Mutations in a minibinder against glutathione transferase

The target was glutathione transferase from Adineta steineri.

Target sequence: MGKTPTEDAYIMMLCEQAHDFRLKTYEVFYGPEGTTKERRKNFADKVISEELKKFDDYFGKHKTKFAVGDHPTVADFQLYEYIDAGLAIDEEHTLINKLPNVKQFMKTIRELPRVGDYITKAHAQLPLNAKMAQFAGQVLEQK

Starting binder: VLKDFEFDEEEKEMAKIVEERLKKATPEAFKLVFQVVKLSKKRKGEPDANPIMLRTILLILYYPN

Predicted starting complex, target first:
Amino acid sequence: MGKTPTEDAYIMMLCEQAHDFRLKTYEVFYGPEGTTKERRKNFADKVISEELKKFDDYFGKHKTKFAVGDHPTVADFQLYEYIDAGLAIDEEHTLINKLPNVKQFMKTIRELPRVGDYITKAHAQLPLNAKMAQFAGQVLEQK
Amino acid sequence: VLKDFEFDEEEKEMAKIVEERLKKATPEAFKLVFQVVKLSKKRKGEPDANPIMLRTILLILYYPN
Repeated sequence: MGKTPTEDAYIMMLCEQAHDFRLKTYEVFYGPEGTTKERRKNFADKVISEELKKFDDYFGKHKTKFAVGDHPTVADFQLYEYIDAGLAIDEEHTLINKLPNVKQFMKTIRELPRVGDYITKAHAQLPLNAKMAQFAGQVLEQK
Repeated sequence: VLKDFEFDEEEKEMAKIVEERLKKATPEAFKLVFQVVKLSKKRKGEPDANPIMLRTILLILYYPN
């Protein structure tokens, strides 16, 4: 958890926001928005973009090295994986260029010691979603 | 820590890696892993979160803390 009750509150809030974001990605991964490339693109451009902008605004407002403070917490690791999943819906990989604070956050996590090498290996071995998913139930090609 | 989860074959391989690395984990890393496991269990009835949970746990376990 965090170092103070205030940090603990932010950690809890961010983890709940990460889960709310994941529920929206389920419209693509398990729902009708994942059935065609056009539907996935429209969902990414309108829904995922808007939701990631909320995280981008949060990171821009709170100028800490990590999501909460100067030390990694559970919120950092949850946000990384859920944001990575949301960005995978944007198959053109253009949304991240409109989200500078999210981009920097993701870079900060990848630059943690040994984490970058692990991400390359593990994301090649585990899909984002359960095998029943319409999209990303199998390992996605890394780009 | 992972006893409450049902894994497919790929997930079982990664779960074994998680269990092996947990033997070497610091108290801080283990606490973070436990928090991820708790968060992944909260919403039973939704599609399972096993792959993203395991990916998140491995991020924590690869980070030296």

All structures and effects on binding were predicted computationally, not measured.

1. E10L/Q35M left predicted affinity essentially unchanged from the parent, the best design so far. In binder helix 1, Glu10 had grazed target Leu126, whereas Leu10 lay against Pro127. In helix 2, Met35 kept the contact of Gln35 with target Val74 but lost Met1. Neither mutation was retained.

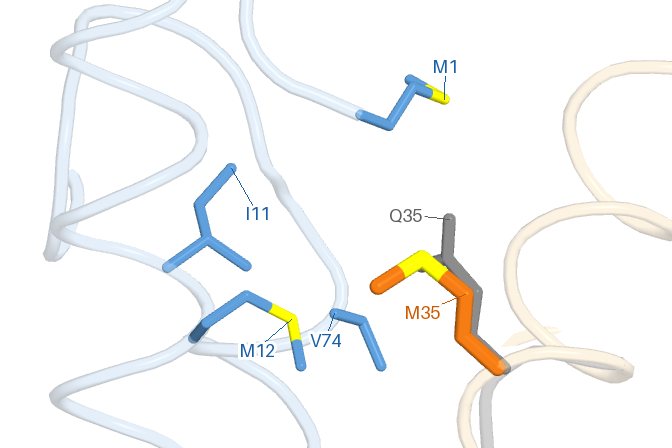
Q35M beside target Met1 and Val74, with the old side chain gray, the new one orange and target residues blue. Dashes in these pictures mark polar contacts in a single prediction; the discussion ignores those that don't recur across predictions.

2. P47F had no appreciable effect on predicted binding and was set aside. The binder's loop proline had touched target Tyr26 and Tyr30, while phenylalanine reached only Tyr30. Binder Arg43 traded its hydrogen bond with target His19 for bonds to Gln78, Tyr82 and the Cys15 backbone, without net benefit.

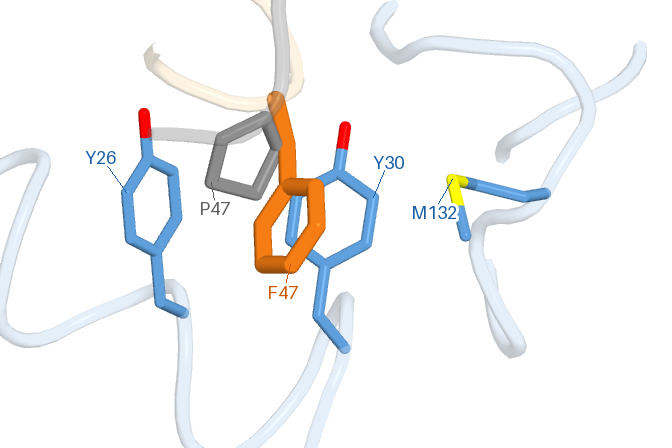
P47F with target Tyr26 and Tyr30.

3. With M14S/R43G, predicted affinity stayed level, and the parent was kept. Serine in helix 1 only brushed target Leu126, where methionine had packed, and glycine gave up the loop arginine's hydrogen bond to target His19. These contacts appeared dispensable, although new ones, from binder Glu10 to target Lys131 and binder Thr56 to target Glu81, may have compensated.

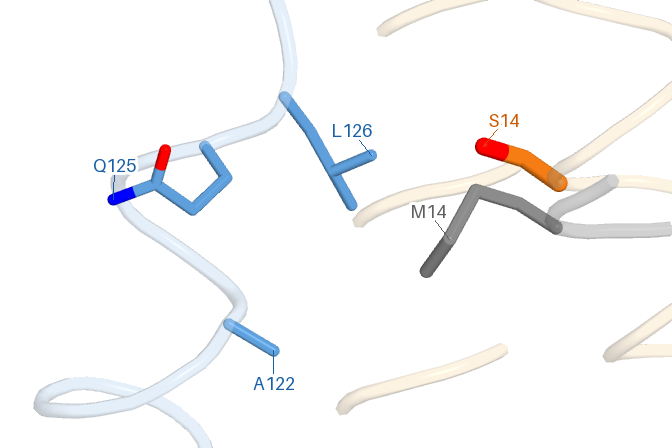
M14S with target Ala122, Gln125 and Leu126.

4. Y62H was predicted to improve binding and became the parent. Both rings lay against target Tyr118 from binder helix 3. Binder Arg55 lost a backbone hydrogen bond with Tyr118 and gained one to the backbone of target His123. The smaller ring may have let the helix settle differently, but the contacts gave no clear explanation.

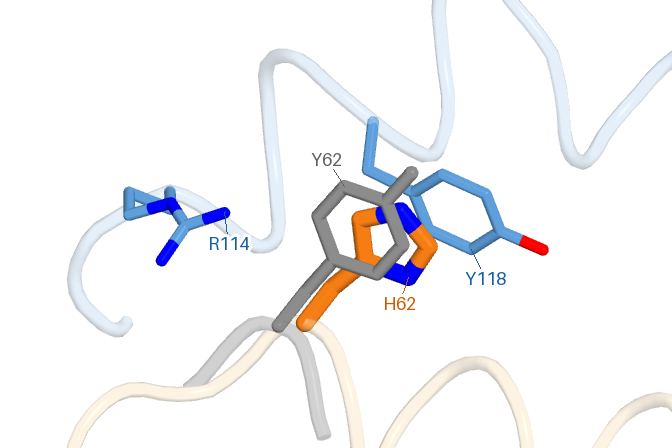
Y62H with target Arg114 and Tyr118.

5. R55S sharply decreased predicted affinity and was rejected. From helix 3, arginine had formed salt bridges with target Glu81 and Asp84 and hydrogen bonds to His123 and the backbones of His123 and Leu126. The variant could not be placed reliably on the target, presumably because short, neutral serine supplied neither the reach nor the charge for this network.

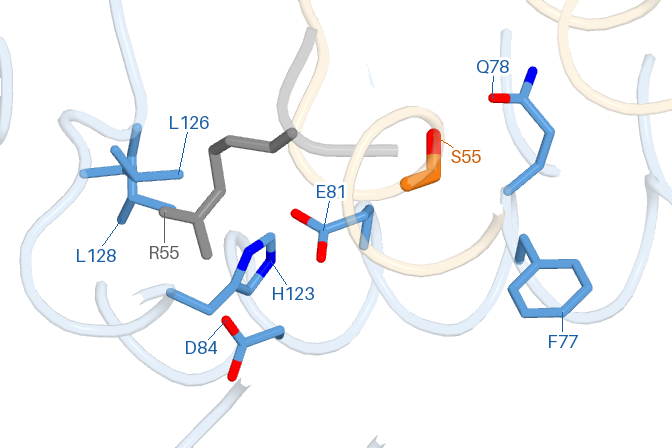
R55S, superimposed on the parent's pose, with target Glu81, Asp84, His123 and Leu126.

6. E46Q was predicted to impair binding and was discarded. The binder's loop glutamate had rested against target Leu23, whereas glutamine hydrogen-bonded to His19, and binder Arg43 gained the same bonds as in variant 2. Losing the charge or the Leu23 contact may have mattered, but the added hydrogen bonds left the decrease hard to explain.

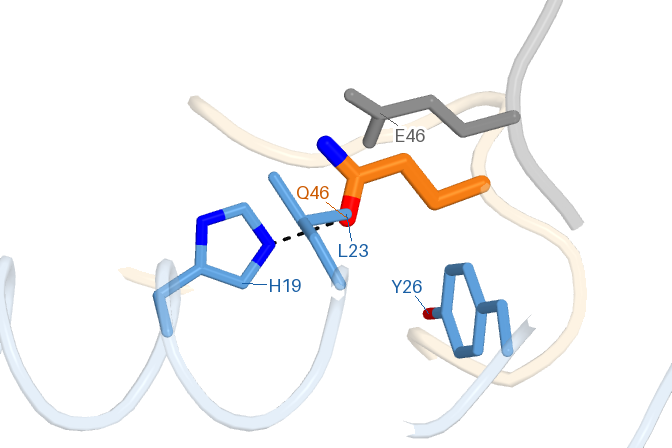
E46Q with target His19, Leu23 and Tyr26.

7. Predicted affinity increased with I52M/N65Q, and both mutations were carried forward. In helix 3, Ile52 had contacted target Glu81 and Tyr82, while Met52 kept Tyr82 and reached Arg22, Tyr26, Phe29 and Leu128. Binder Asp48 also gained a backbone hydrogen bond with target Tyr26. Neither residue at binder position 65 made a lasting contact. Flexible methionine fitting an aromatic pocket was thus the likelier cause, although it was not tested alone.

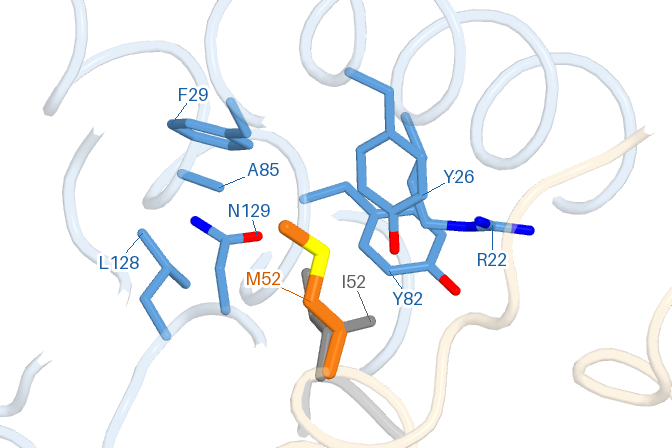
I52M among target Arg22, Tyr26, Phe29, Tyr82 and Leu128.

8. Y63W was predicted to improve binding and was incorporated into the parent. In the binder's C-terminal loop, tryptophan kept tyrosine's contacts with target Pro72, Phe77, Leu112 and Val115 but lost Pro113. Since it gained no partner, the larger indole ring probably covered the same hydrophobic patch more fully.

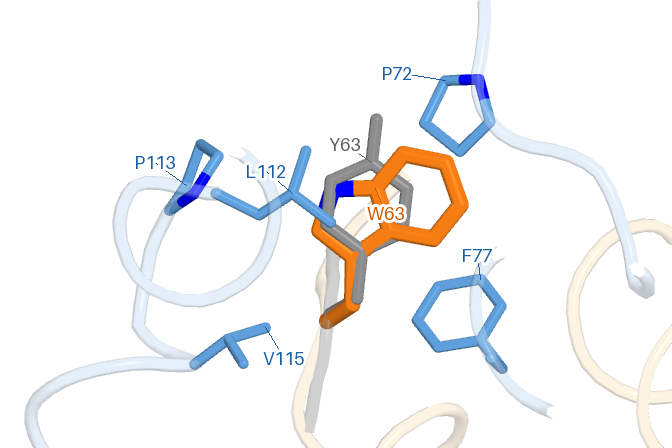
Y63W with target Pro72, Phe77, Leu112, Pro113 and Val115.

9. L58G decreased predicted affinity and was not kept. Leucine had only skimmed target Tyr118 and Leu126, and glycine remained marginally in touch with Tyr118. So little contact was lost that the cost may have lain within the binder, since glycine tends to destabilize helices and this one fell in helix 3.

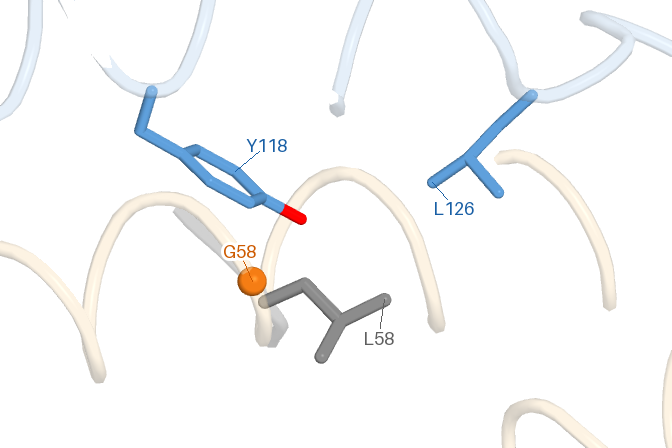
L58G with target Tyr118 and Leu126.

10. K38Q made no real difference to predicted binding, so the parent stood. Neither lysine nor glutamine at this helix 2 position engaged the target consistently, which probably made the charge unimportant.

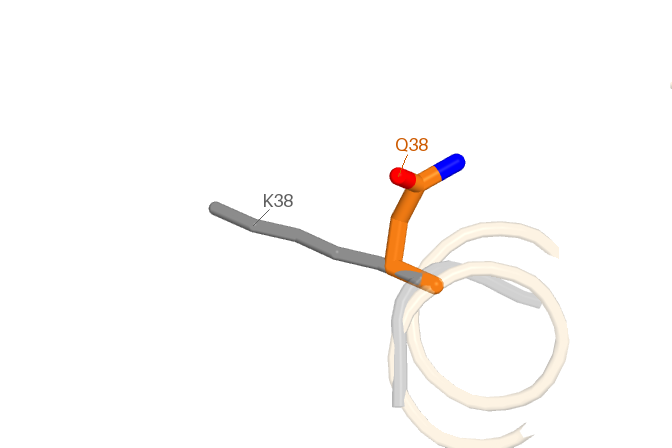
K38Q, with no target residue near enough to be drawn.

11. I57L was likewise neutral for predicted affinity and was not adopted. Although in helix 3, neither residue made a steady contact with the target, and the exchange preserved size and hydrophobicity.

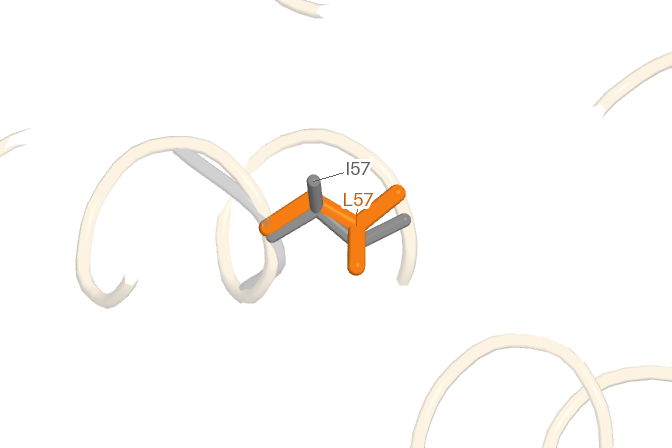
I57L, with no target residue within drawing range.

12. E11D/L58I was predicted to impair binding severely and was rejected. In helix 1, Asp11 lost the faint contact of Glu11 with target Ala130. Ile58 sat more firmly against target Tyr118 than leucine had, while binder Leu59 lost target His123 and gained Phe77 and Val115. Aspartate and β-branched isoleucine both suit helices less well than the residues they replaced, but their effects could not be separated.

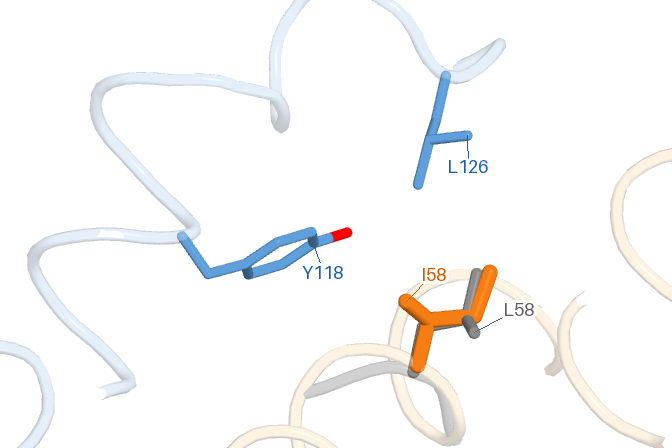
L58I with target Tyr118 and Leu126.

13. Predicted affinity held steady with K3E/T56Q, which was not carried forward. Position 3, in a binder loop, stayed clear of the target. In helix 3, Gln56 kept threonine's contact with target Phe77, reached Glu81 and hydrogen-bonded to Gln78 and Tyr82, while binder Met52 lost target Leu128. The cost of stripping water from the amide may have offset its new bonds.

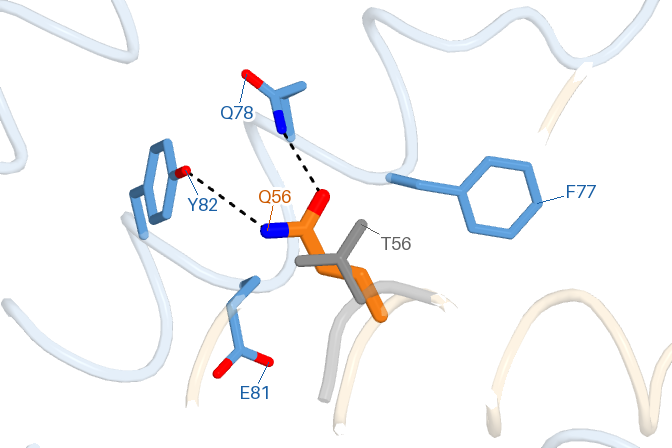
T56Q with target Phe77, Gln78, Glu81 and Tyr82.

14. R55K decreased predicted affinity, and arginine was retained. Lysine preserved the salt bridge with target Glu81 but lost the one with Asp84 and the hydrogen bonds to His123 and Leu126. Positive charge alone seemed insufficient, as an amino group cannot span as many partners as a broad guanidinium group.

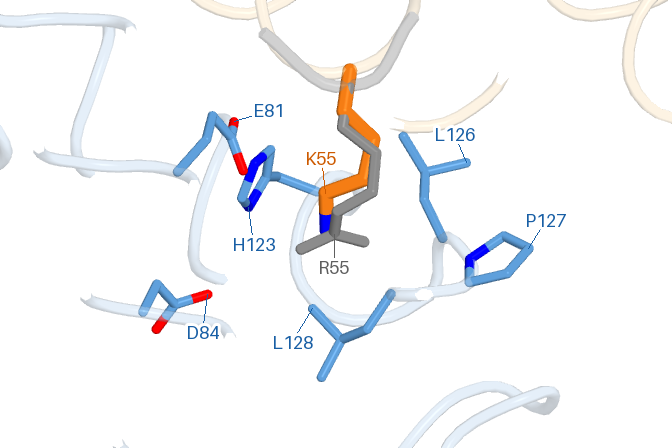
R55K with target Glu81, Asp84, His123 and Leu126.

15. E10R left predicted binding about the same and was passed over. Like glutamate, arginine lay against target Pro127, and it added hydrogen bonds to the backbones of Asn129 and Gly137. These bonds, at the edge of the interface, probably competed with water and contributed little.

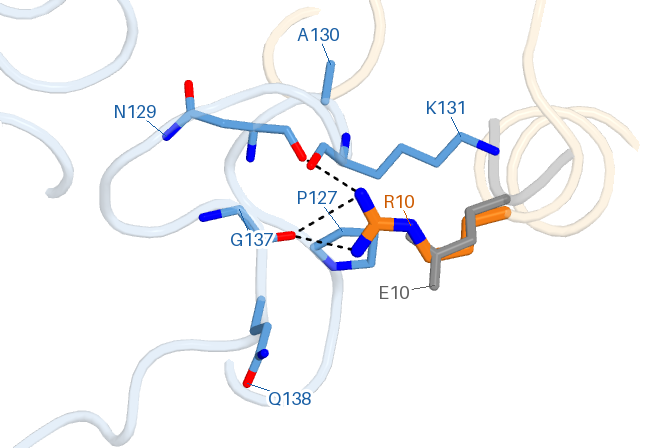
E10R with target Pro127, Asn129 and Gly137.

16. R55H caused a large decrease in predicted affinity and was discarded. Histidine touched target Glu81, His123 and Leu126 but formed none of arginine's salt bridges or hydrogen bonds. Shorter and largely uncharged, it fared like serine and worse than lysine, suggesting that the site needed both length and charge.

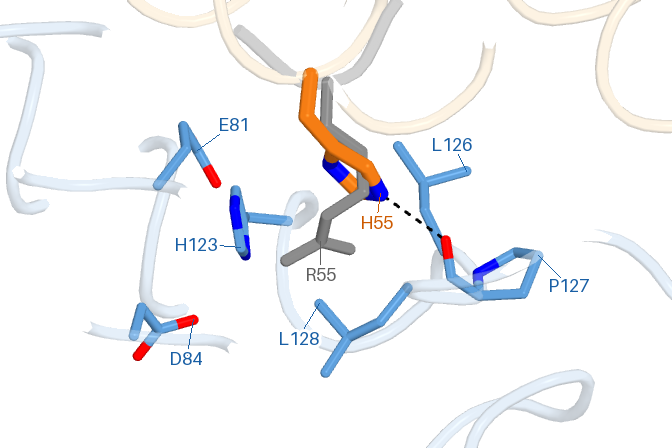
R55H with target Glu81, Asp84, His123 and Leu126.

17. R43N/L58M was predicted to impair binding and was not retained. Asn43 replaced the loop arginine's salt bridge to target Glu16 with a hydrogen bond to His19, and binder Asp48 lost its backbone bond with target Tyr26. Met58 made closer contact with target Tyr118 than leucine had. Either mutation could have been responsible, although losing Arg43 had been tolerated in variant 3, whereas every variant replacing Leu58 had fared worse.

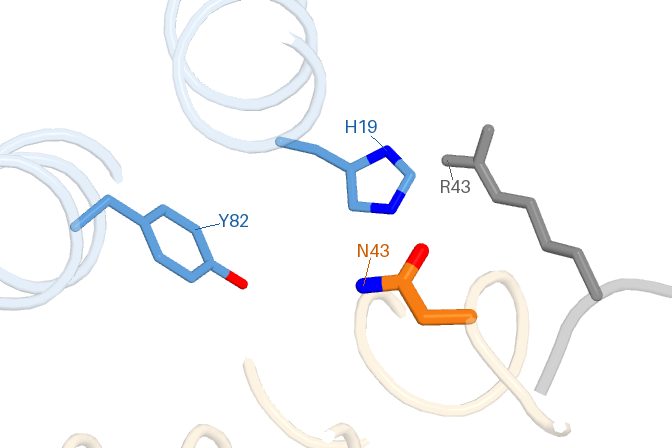
R43N, with the parent superimposed on the variant's pose, beside target His19 and Tyr82.

The best design was variant 8, which carried I52M/Y62H/Y63W/N65Q. Its predicted affinity was far higher than that of the starting binder, and its interface was modelled with confidence.

Final binder: VLKDFEFDEEEKEMAKIVEERLKKATPEAFKLVFQVVKLSKKRKGEPDANPMMLRTILLILHWPQ

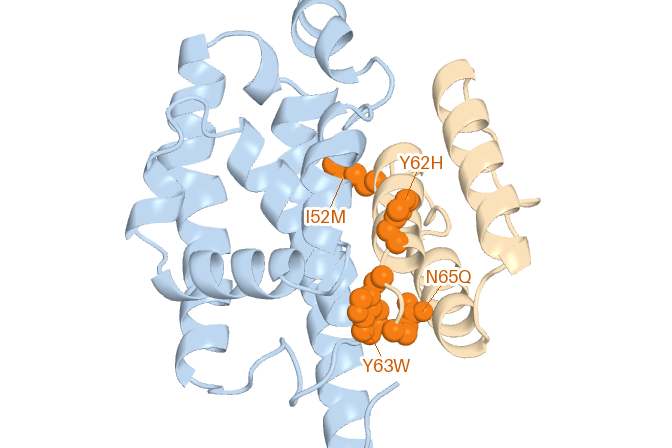
The final complex, with the target pale blue, the binder pale orange and side chains that differ from the start as orange spheres.

Against this target, the predictions favored an interface carried by binder helix 3 and the loop after it. The clearest requirement was Arg55, bridging target Glu81 and Asp84 while hydrogen-bonding to His123 and Leu126. They also favored a large aromatic side chain, Trp63, on the patch of target Pro72, Phe77, Leu112 and Val115, and histidine over tyrosine at binder position 62, beside target Tyr118. A long, flexible hydrophobic residue, Met52, probably suited the pocket lined by target Tyr26, Phe29, Tyr82 and Leu128. Binder Leu32, Leu39, Leu59 and Ile60 supplied further hydrophobic contacts but were never varied.

The predictions argued against replacing binder Arg55, even with lysine, against exchanging Glu46 for glutamine, and against disturbing Leu58, despite its slight contact with the target. Extra hydrogen bonds from binder positions 10 and 56, and mutations away from the interface at 3, 38 and 57, brought no predicted gain.